Minibinder design against a Gemmatimonadota cupin domain

The binder covers a patch of strands and loops on a cupin type-1 domain-containing protein from Gemmatimonadota. The surface combines a phenylalanine and several isoleucines, prolines and alanines with a few charged and polar side chains. The starting design has 68 residues and meets it with two helices. All structures and outcomes here come from computer prediction, and none is a laboratory measurement.

Target sequence: MTRWLRSSLNCTATAMVLAYGTSVSAQSAPTSATDITREQIQTVLASMGESIDRQLKIADIGGGENVGVGILHRDGDNDTDGAHRGIIHAQVTEVYIILSGGGTLLTGGDIIDPTEPSAGSILIGPTFSGQSRNGQIREISEGDVVVIPAGVLHAWTLIPDEVTYLSVRIDPHLALPAGYVNPEIR

Starting binder sequence: ELTKEEKEAEKQRMIRMYQYAIEFMERLIAKAKSADDADSPEGKKLIKSYEKLLEKLKKKLEKVKASN

Predicted starting complex, target first:
Amino acid sequence: MTRWLRSSLNCTATAMVLAYGTSVSAQSAPTSATDITREQIQTVLASMGESIDRQLKIADIGGGENVGVGILHRDGDNDTDGAHRGIIHAQVTEVYIILSGGGTLLTGGDIIDPTEPSAGSILIGPTFSGQSRNGQIREISEGDVVVIPAGVLHAWTLIPDEVTYLSVRIDPHLALPAGYVNPEIR
Amino acid sequence: ELTKEEKEAEKQRMIRMYQYAIEFMERLIAKAKSADDADSPEGKKLIKSYEKLLEKLKKKLEKVKASN
Repeated sequence: MTRWLRSSLNCTATAMVLAYGTSVSAQSAPTSATDITREQIQTVLASMGESIDRQLKIADIGGGENVGVGILHRDGDNDTDGAHRGIIHAQVTEVYIILSGGGTLLTGGDIIDPTEPSAGSILIGPTFSGQSRNGQIREISEGDVVVIPAGVLHAWTLIPDEVTYLSVRIDPHLALPAGYVNPEIR
Repeated sequence: ELTKEEKEAEKQRMIRMYQYAIEFMERLIAKAKSADDADSPEGKKLIKSYEKLLEKLKKKLEKVKASN
């Protein structure tokens, strides 16, 4: 049974898997860890094609909170023509863990002319985009960890070769769907 | 295709999303109003643009709440 159909809940599996399951709240405390193995990460990374961001899993951690983990890959971008548009996640904090490559990362500052937030994203929740004013720029490279709180503008402004990184997505307000598992590693 | 329960759940998720977006914009406005440059032309323009987006978000929230 390897079709995209999701696994069901323990007691009445099939019906709960097919519903969006809003009544299947994360009400009980979790009793086990959610693993994402190196092989699973590599599987999704190898399958990305043109995509730059794929969610691996979203774990229910109890207390009405989730933690998602995504894998990202960006090709080189050496266009330094100036004004950089960035994004702000209204609810989700991200922790970048740089696996390879790197570049110049812009964080913080004020967001100028913010767009309406995107909706329905399983990756990053509600997200505004706009131009940064007075943000901080610095080089970020393999082995670095960057904690980007919800509300902090961020953008890669220069990628000399490539960057590949994990993003741990801390979701204190249920913007992300608990229990998600990428189809390629299901 | 969506059941009645699934449509209601999606409505509640959208309500939460707009509520958090509104709260976030309110914090941005408060920060901009407390900044050293709040009374400058640039500061006033920034605050006005945030207030415009806040009002748009509030209207969208009310529209979602009213939908069936």

At the outset, the binder's Ala21, Phe24 and Met25 on the first helix and Leu53 and Leu57 on the second surround the target's Phe128. The binder's Lys56 and Lys60 pair with the target's Glu116, and its loop residue Asp37 with the target's Arg133. Each trial makes replacements in the parent, the best design so far, and is compared with it.

Trial 1 combines M25F and S49K and is predicted to bind much more weakly. On the first helix, Phe25 keeps methionine's contact with the target's Phe128 and adds Pro117. On the second, Lys49 forms a salt bridge with the target's Asp113, which serine only grazed, and rests on Pro114. However, the binder's Ala21 and Leu53 lose Phe128, and its Tyr50 stops packing on the target's Ile111. The larger side chains may disturb the surrounding fit, though their effects cannot be separated.

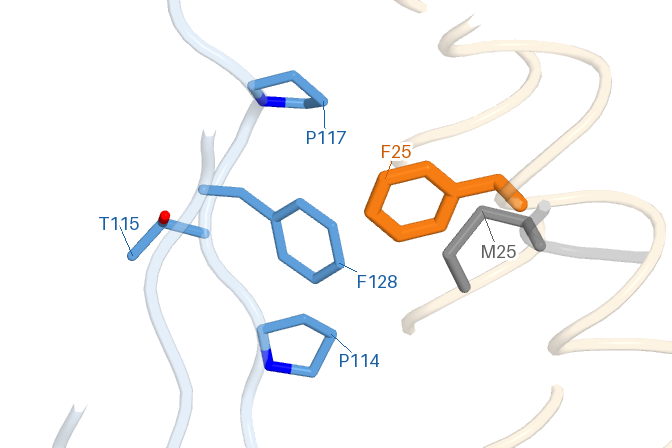
M25F near the target's Pro117 and Phe128, with the old side chain in gray, the new one in orange and target residues in blue. Throughout, dashed lines are the polar contacts of just the one model drawn; the description keeps to bonds found in a majority of the models.

In trial 2, Y20T and L57V leave predicted binding about the same. Thr20 gives up tyrosine's packing and hydrogen bond with the target's His173 but hydrogen bonds to Gln91. Val57 keeps the target's Pro117 and no longer reaches Phe128. Both smaller residues retain a foothold, which may be why the pair is tolerated. The parent stays.

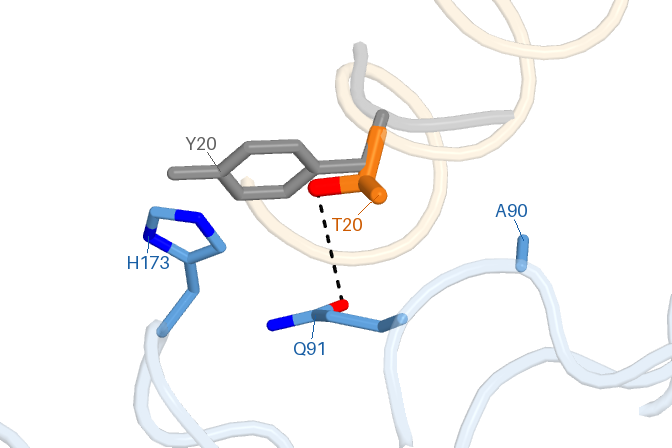
Y20T beside the target's Ala90, Gln91 and His173.

With E6K and L57A, trial 3 is predicted to bind more weakly. Binder position 6 has no stable contact with the target as either residue, while Ala57 loses both of the target residues that leucine covered, Pro117 and Phe128. That lost nonpolar packing is the likelier cause.

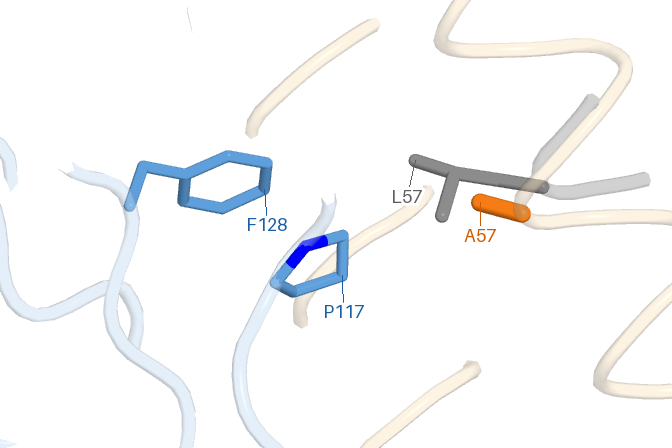
L57A with the target's Pro117 and Phe128.

M17A, in trial 4, makes no real difference to predicted binding. Alanine still sits against the target's Ala119 and Pro126, so methionine's length seems dispensable. The binder's Arg13 and Arg16 gain hydrogen bonds to the target backbone, while its Asp37 and Lys56 lose their salt bridges. The replacement is not kept.

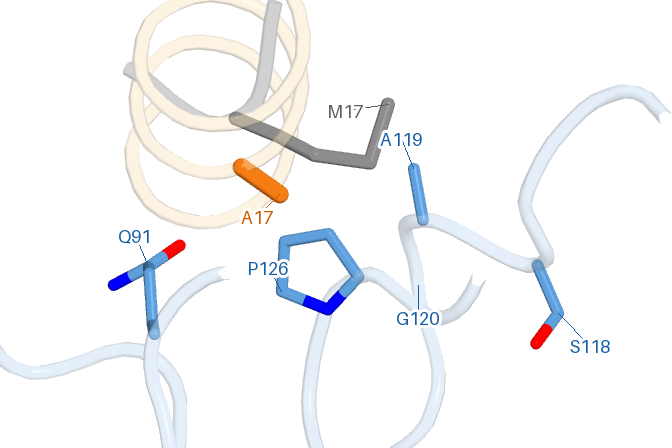
M17A among the target's Ser118, Ala119 and Pro126.

Trial 5 makes L57A alone, and the design is predicted to bind more weakly. Alanine only brushes the target's Pro117, and the target's Phe128 loses contact with both this position and the binder's Leu53. A new hydrogen bond from the binder's Arg16 does not compensate. L57A is thus enough to account for trial 3, suggesting that position 57 needs more nonpolar bulk than a methyl group.

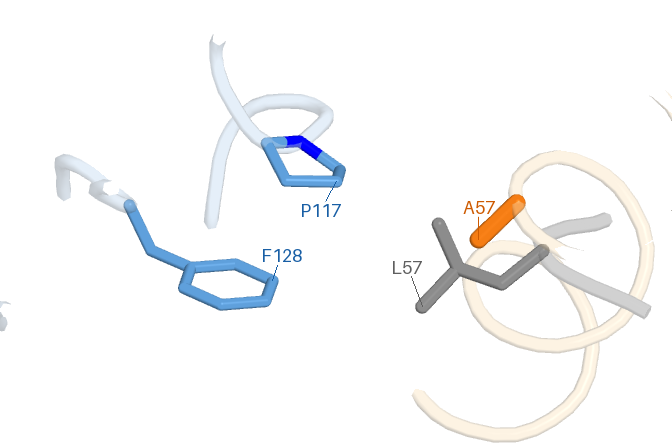
L57A, made alone, opposite the target's Pro117 and Phe128.

Trial 6 introduces F24M and is predicted to bind much more tightly. Phenylalanine lay against the target's Ile88, Phe128 and Gly151. Methionine keeps the last two and trades Ile88 for Ala90 and Ala150. A flexible, unbranched chain probably follows this surface of small residues better than a rigid ring does. This design becomes the parent.

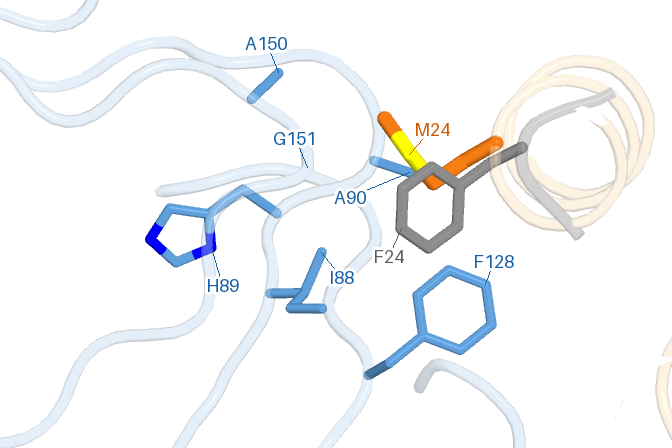
F24M among the target's Ile88, Ala90, Phe128, Ala150 and Gly151.

Predicted binding holds level with K60H in trial 7. On the second helix, histidine exchanges lysine's salt bridge to the target's Glu116 for a hydrogen bond, and the binder's Leu57 also comes to rest on Glu116. A full positive charge appears unnecessary here, and the parent is unchanged.

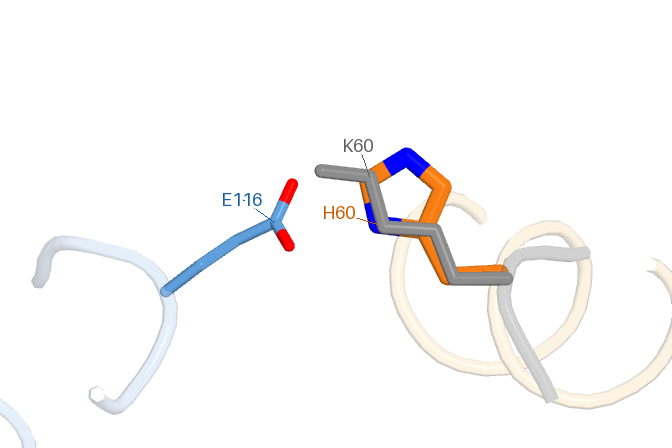
K60H next to the target's Glu116.

Trial 8 pairs M17F with Y20G and is predicted to bind more tightly. Phe17 keeps methionine's contacts with the target's Pro117, Ala119 and Pro126 and adds Ser118. Gly20 gives up tyrosine's packing on the target's Gln91 and His173, and the binder's Lys56 loses its salt bridge. Aromatic rings often pack well against prolines, which could explain the gain, but removing the tyrosine may also help. Both replacements are carried forward.

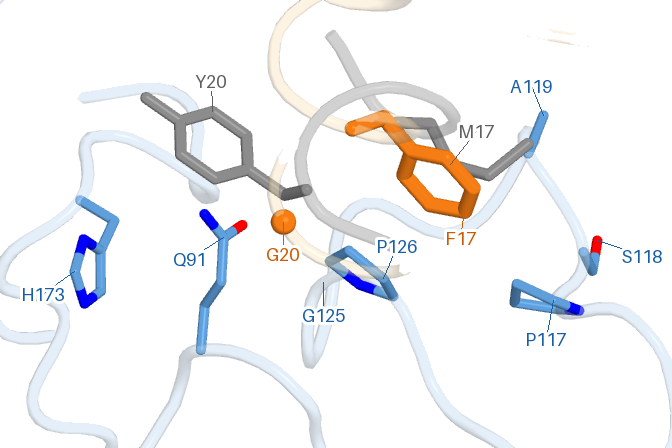
M17F and Y20G with the target's Gln91, Pro117, Ser118, Ala119, Pro126 and His173.

M14L and G20Q together, in trial 9, give a design predicted to bind more tightly. Leu14 makes less contact with the target's Ala119 than methionine did. Gln20 lies against the target's Gln91, which glycine hardly reached, and hydrogen bonds to the backbone of His173. The binder's Arg13 gains the target's Ile122 and its Arg16 engages Leu174, though its Leu57 leaves Pro117. Glutamine's reach and polar tip are a plausible cause, as is its better fit to a helix than glycine's, but neither replacement is tested alone. This is the new parent.

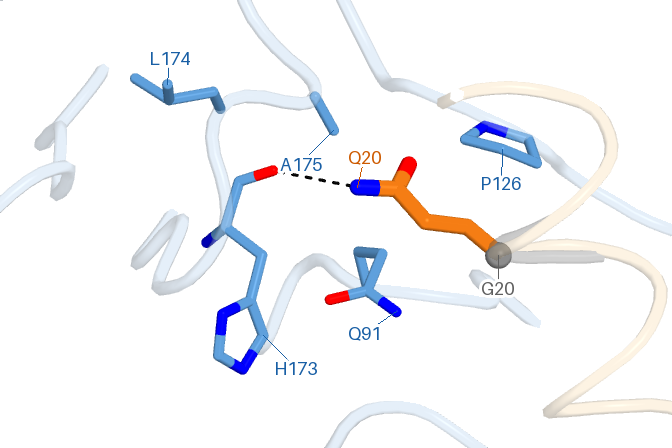
G20Q near the target's Gln91, His173 and Leu174.

Trial 10, with A21W and M24E, is predicted to bind much more weakly. The variant has no reliable placement on the target, so its contacts cannot be read. In the parent, Ala21 lies close to the target's Ala90, Pro117, Pro126 and Phe128, and Met24 occupies a nonpolar site. Tryptophan may be too large for the first spot, and glutamate would bring an unpaired charge into the second.

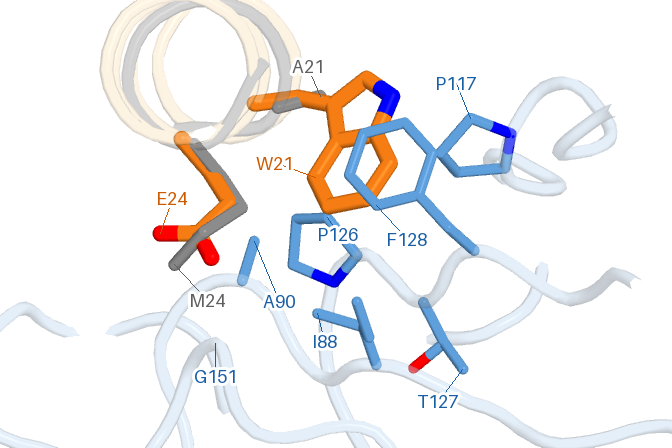
A21W and M24E laid onto the parent's pose, near the target's Ala90, Pro126, Phe128 and Gly151.

The design with S49L, trial 11, is predicted to bind more weakly. Leucine, like serine, only skims the target's Asp113, so the contacts do not explain the loss. Together with trial 1, it hints that a small residue suits this position.

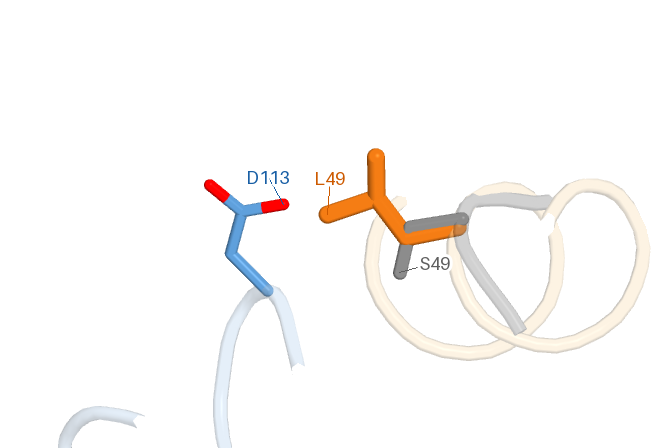
S49L beside the target's Asp113.

In trial 12, K31R has little effect on predicted binding. On the first helix, lysine's hydrogen bond to the backbone of the target's Gly109 gives way to one from arginine to the backbone of Gly151, apparently an even trade. The binder's Asp37 also loses its salt bridge. Lys31 is retained.

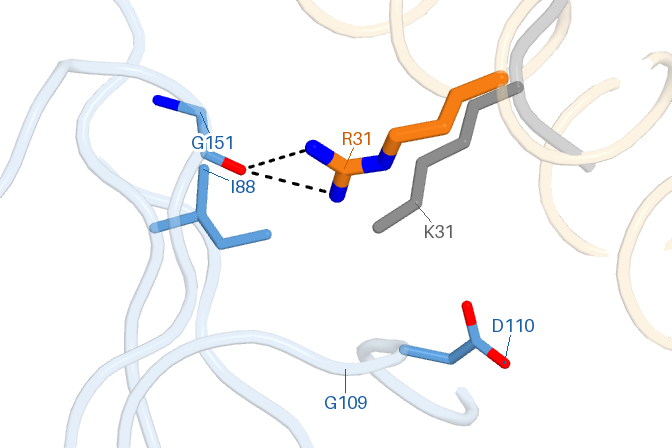
K31R with the target's Gly109 and Gly151.

Trial 13 makes D39N, and predicted binding is essentially unchanged. This binder loop position has no lasting contact with the target before or after, so removing its charge probably goes unfelt at the interface. The parent stands.

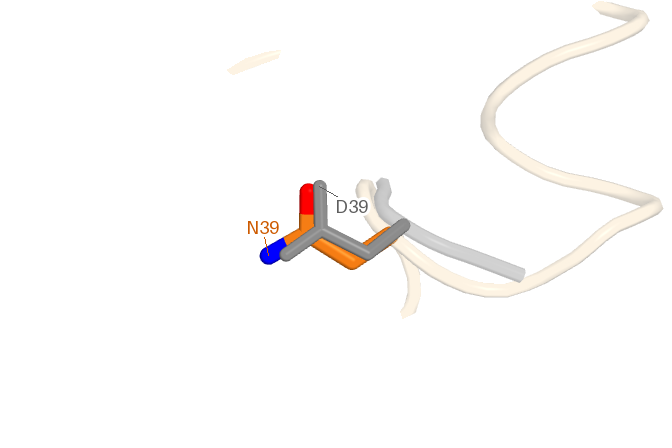
D39N, with no target residue close enough to be drawn.

Y18V and L53F make up trial 14, which is predicted to bind much more weakly. Val18 loses tyrosine's light touch on the target's Glu116 and Ala119. Phe53 keeps leucine's contacts with the target's Pro114, Glu116 and Phe128 and adds Thr115. On the first helix, Ala21 gains the target's Phe128, but Arg13 loses Ile122 and Lys31 loses its backbone hydrogen bond. The ring may shift how the binder sits, or the tyrosine may have supported the helices; the trial cannot distinguish these.

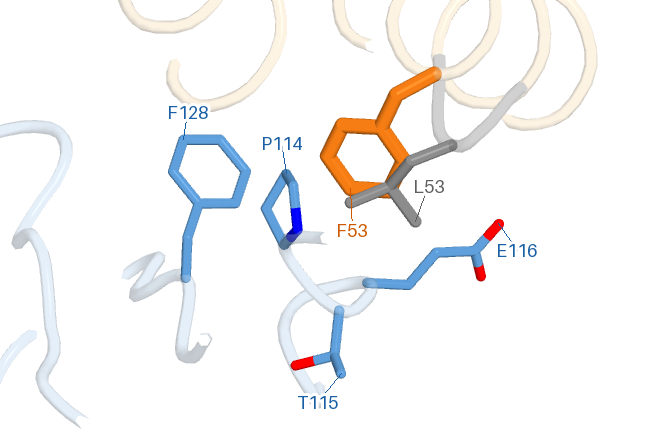
L53F against the target's Pro114, Thr115, Glu116 and Phe128.

Trial 15 carries R16L and M24Y and is predicted to bind more weakly. Leu16 cannot make arginine's hydrogen bond to the backbone of the target's Leu174 and hardly touches that residue. Tyr24 gains the target's Ile88 and loses Ala150, much like the original phenylalanine. The binder's Leu28, Lys31 and Leu46 lose contacts, although Leu53 and Leu57 gain some. The result fits a preference for methionine over a ring at 24, but losing the arginine may contribute.

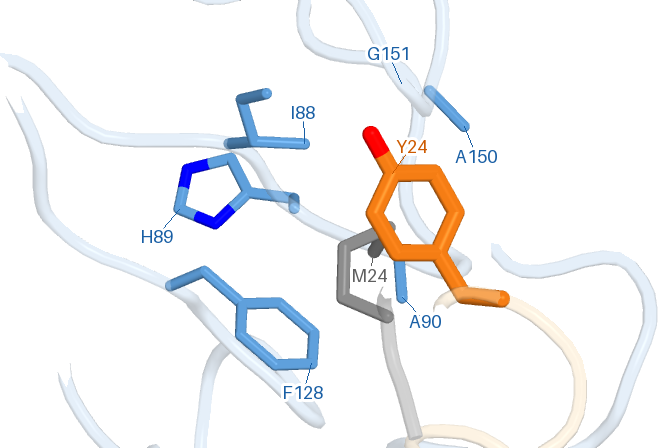
M24Y among the target's Ile88, Ala90, Phe128, Ala150 and Gly151.

With Y18K and A21L, the trial 16 design is predicted to bind much more weakly. Lys18 forms a salt bridge with the target's Glu116, and Leu21 presses on Glu116, Pro126, Thr127 and Phe128. Meanwhile the binder's Arg13 loses the target's Ala119 and Ile122, and its Phe17 moves from Ser118 toward Gly125. As in trial 10, a larger residue at 21 may wedge the first helix out of place. Yet Tyr18 is also missing, as in trial 14, so either replacement could be responsible.

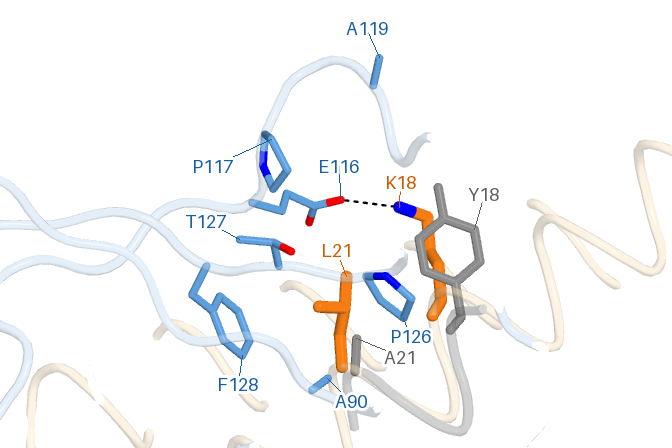
A21L and Y18K near the target's Glu116, Pro126, Thr127 and Phe128.

Trial 17 brings M25I and L46M, with no clear change in predicted binding. Ile25 meets the target's Phe128 as methionine did, and Met46, on the second helix, keeps the target's Asp110 and adds Ile112. Swapping nonpolar residues of similar size seems to preserve the fit. Neither is carried forward.

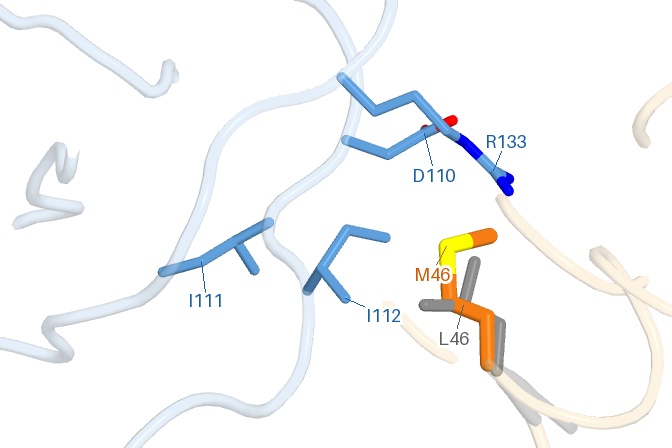
L46M beside the target's Asp110, Ile111 and Ile112.

After K60P in trial 18, predicted binding is again about the same. Proline cannot form the salt bridge with the target's Glu116, and the binder's Asp37 loses its bridge to Arg133 too, suggesting that these pairs add little. Proline's tendency to break helices may matter less this near the end of the chain. The parent stays.

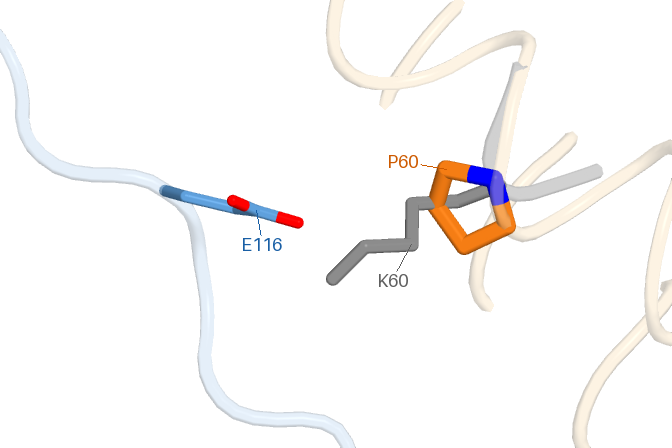
K60P near the target's Glu116.

The best design overall comes from trial 9. It differs from the start by M14L, M17F, Y20Q and F24M, has a confidently modelled interface, and is predicted to bind much more tightly.

Final binder sequence: ELTKEEKEAEKQRLIRFYQQAIEMMERLIAKAKSADDADSPEGKKLIKSYEKLLEKLKKKLEKVKASN

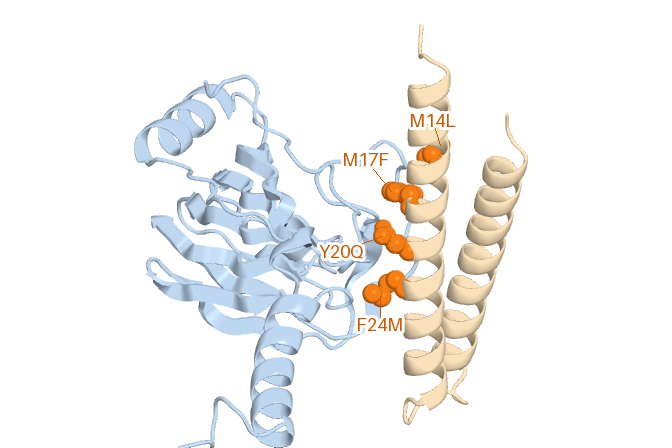
The whole final complex, with the target in pale blue, the binder in pale orange and the side chains that differ from the start as orange spheres.

The predictions favor a well-fitted nonpolar cluster around the target's Phe128. The clearest preference is for flexible methionine at binder position 24, reaching the target's Ala90, Ala150 and Gly151. Methionine or isoleucine at 25 and leucine at 53 and 57 complete the cluster. On evidence from paired replacements, the predictions also favor Phe17 over the target's Pro117 and Pro126, and Gln20 at its Gln91 and His173. The binder's Arg13 and Arg16 add backbone hydrogen bonds nearby. Its Tyr50, never varied, lies on the target's Ile111 and Pro114 and hydrogen bonds to the Ile111 backbone.

The predictions argue most directly against alanine at binder position 57 and leucine at 49. Less certainly, because each came with another replacement, they disfavor enlarging Ala21, replacing Tyr18 or Arg16, putting glutamate or tyrosine at 24, and placing phenylalanine at 25 or 53. Salt bridges seem to count for little on this surface: those from the binder's Asp37 and Lys60 can go with no clear predicted cost, and new ones do not rescue designs that lose contacts elsewhere.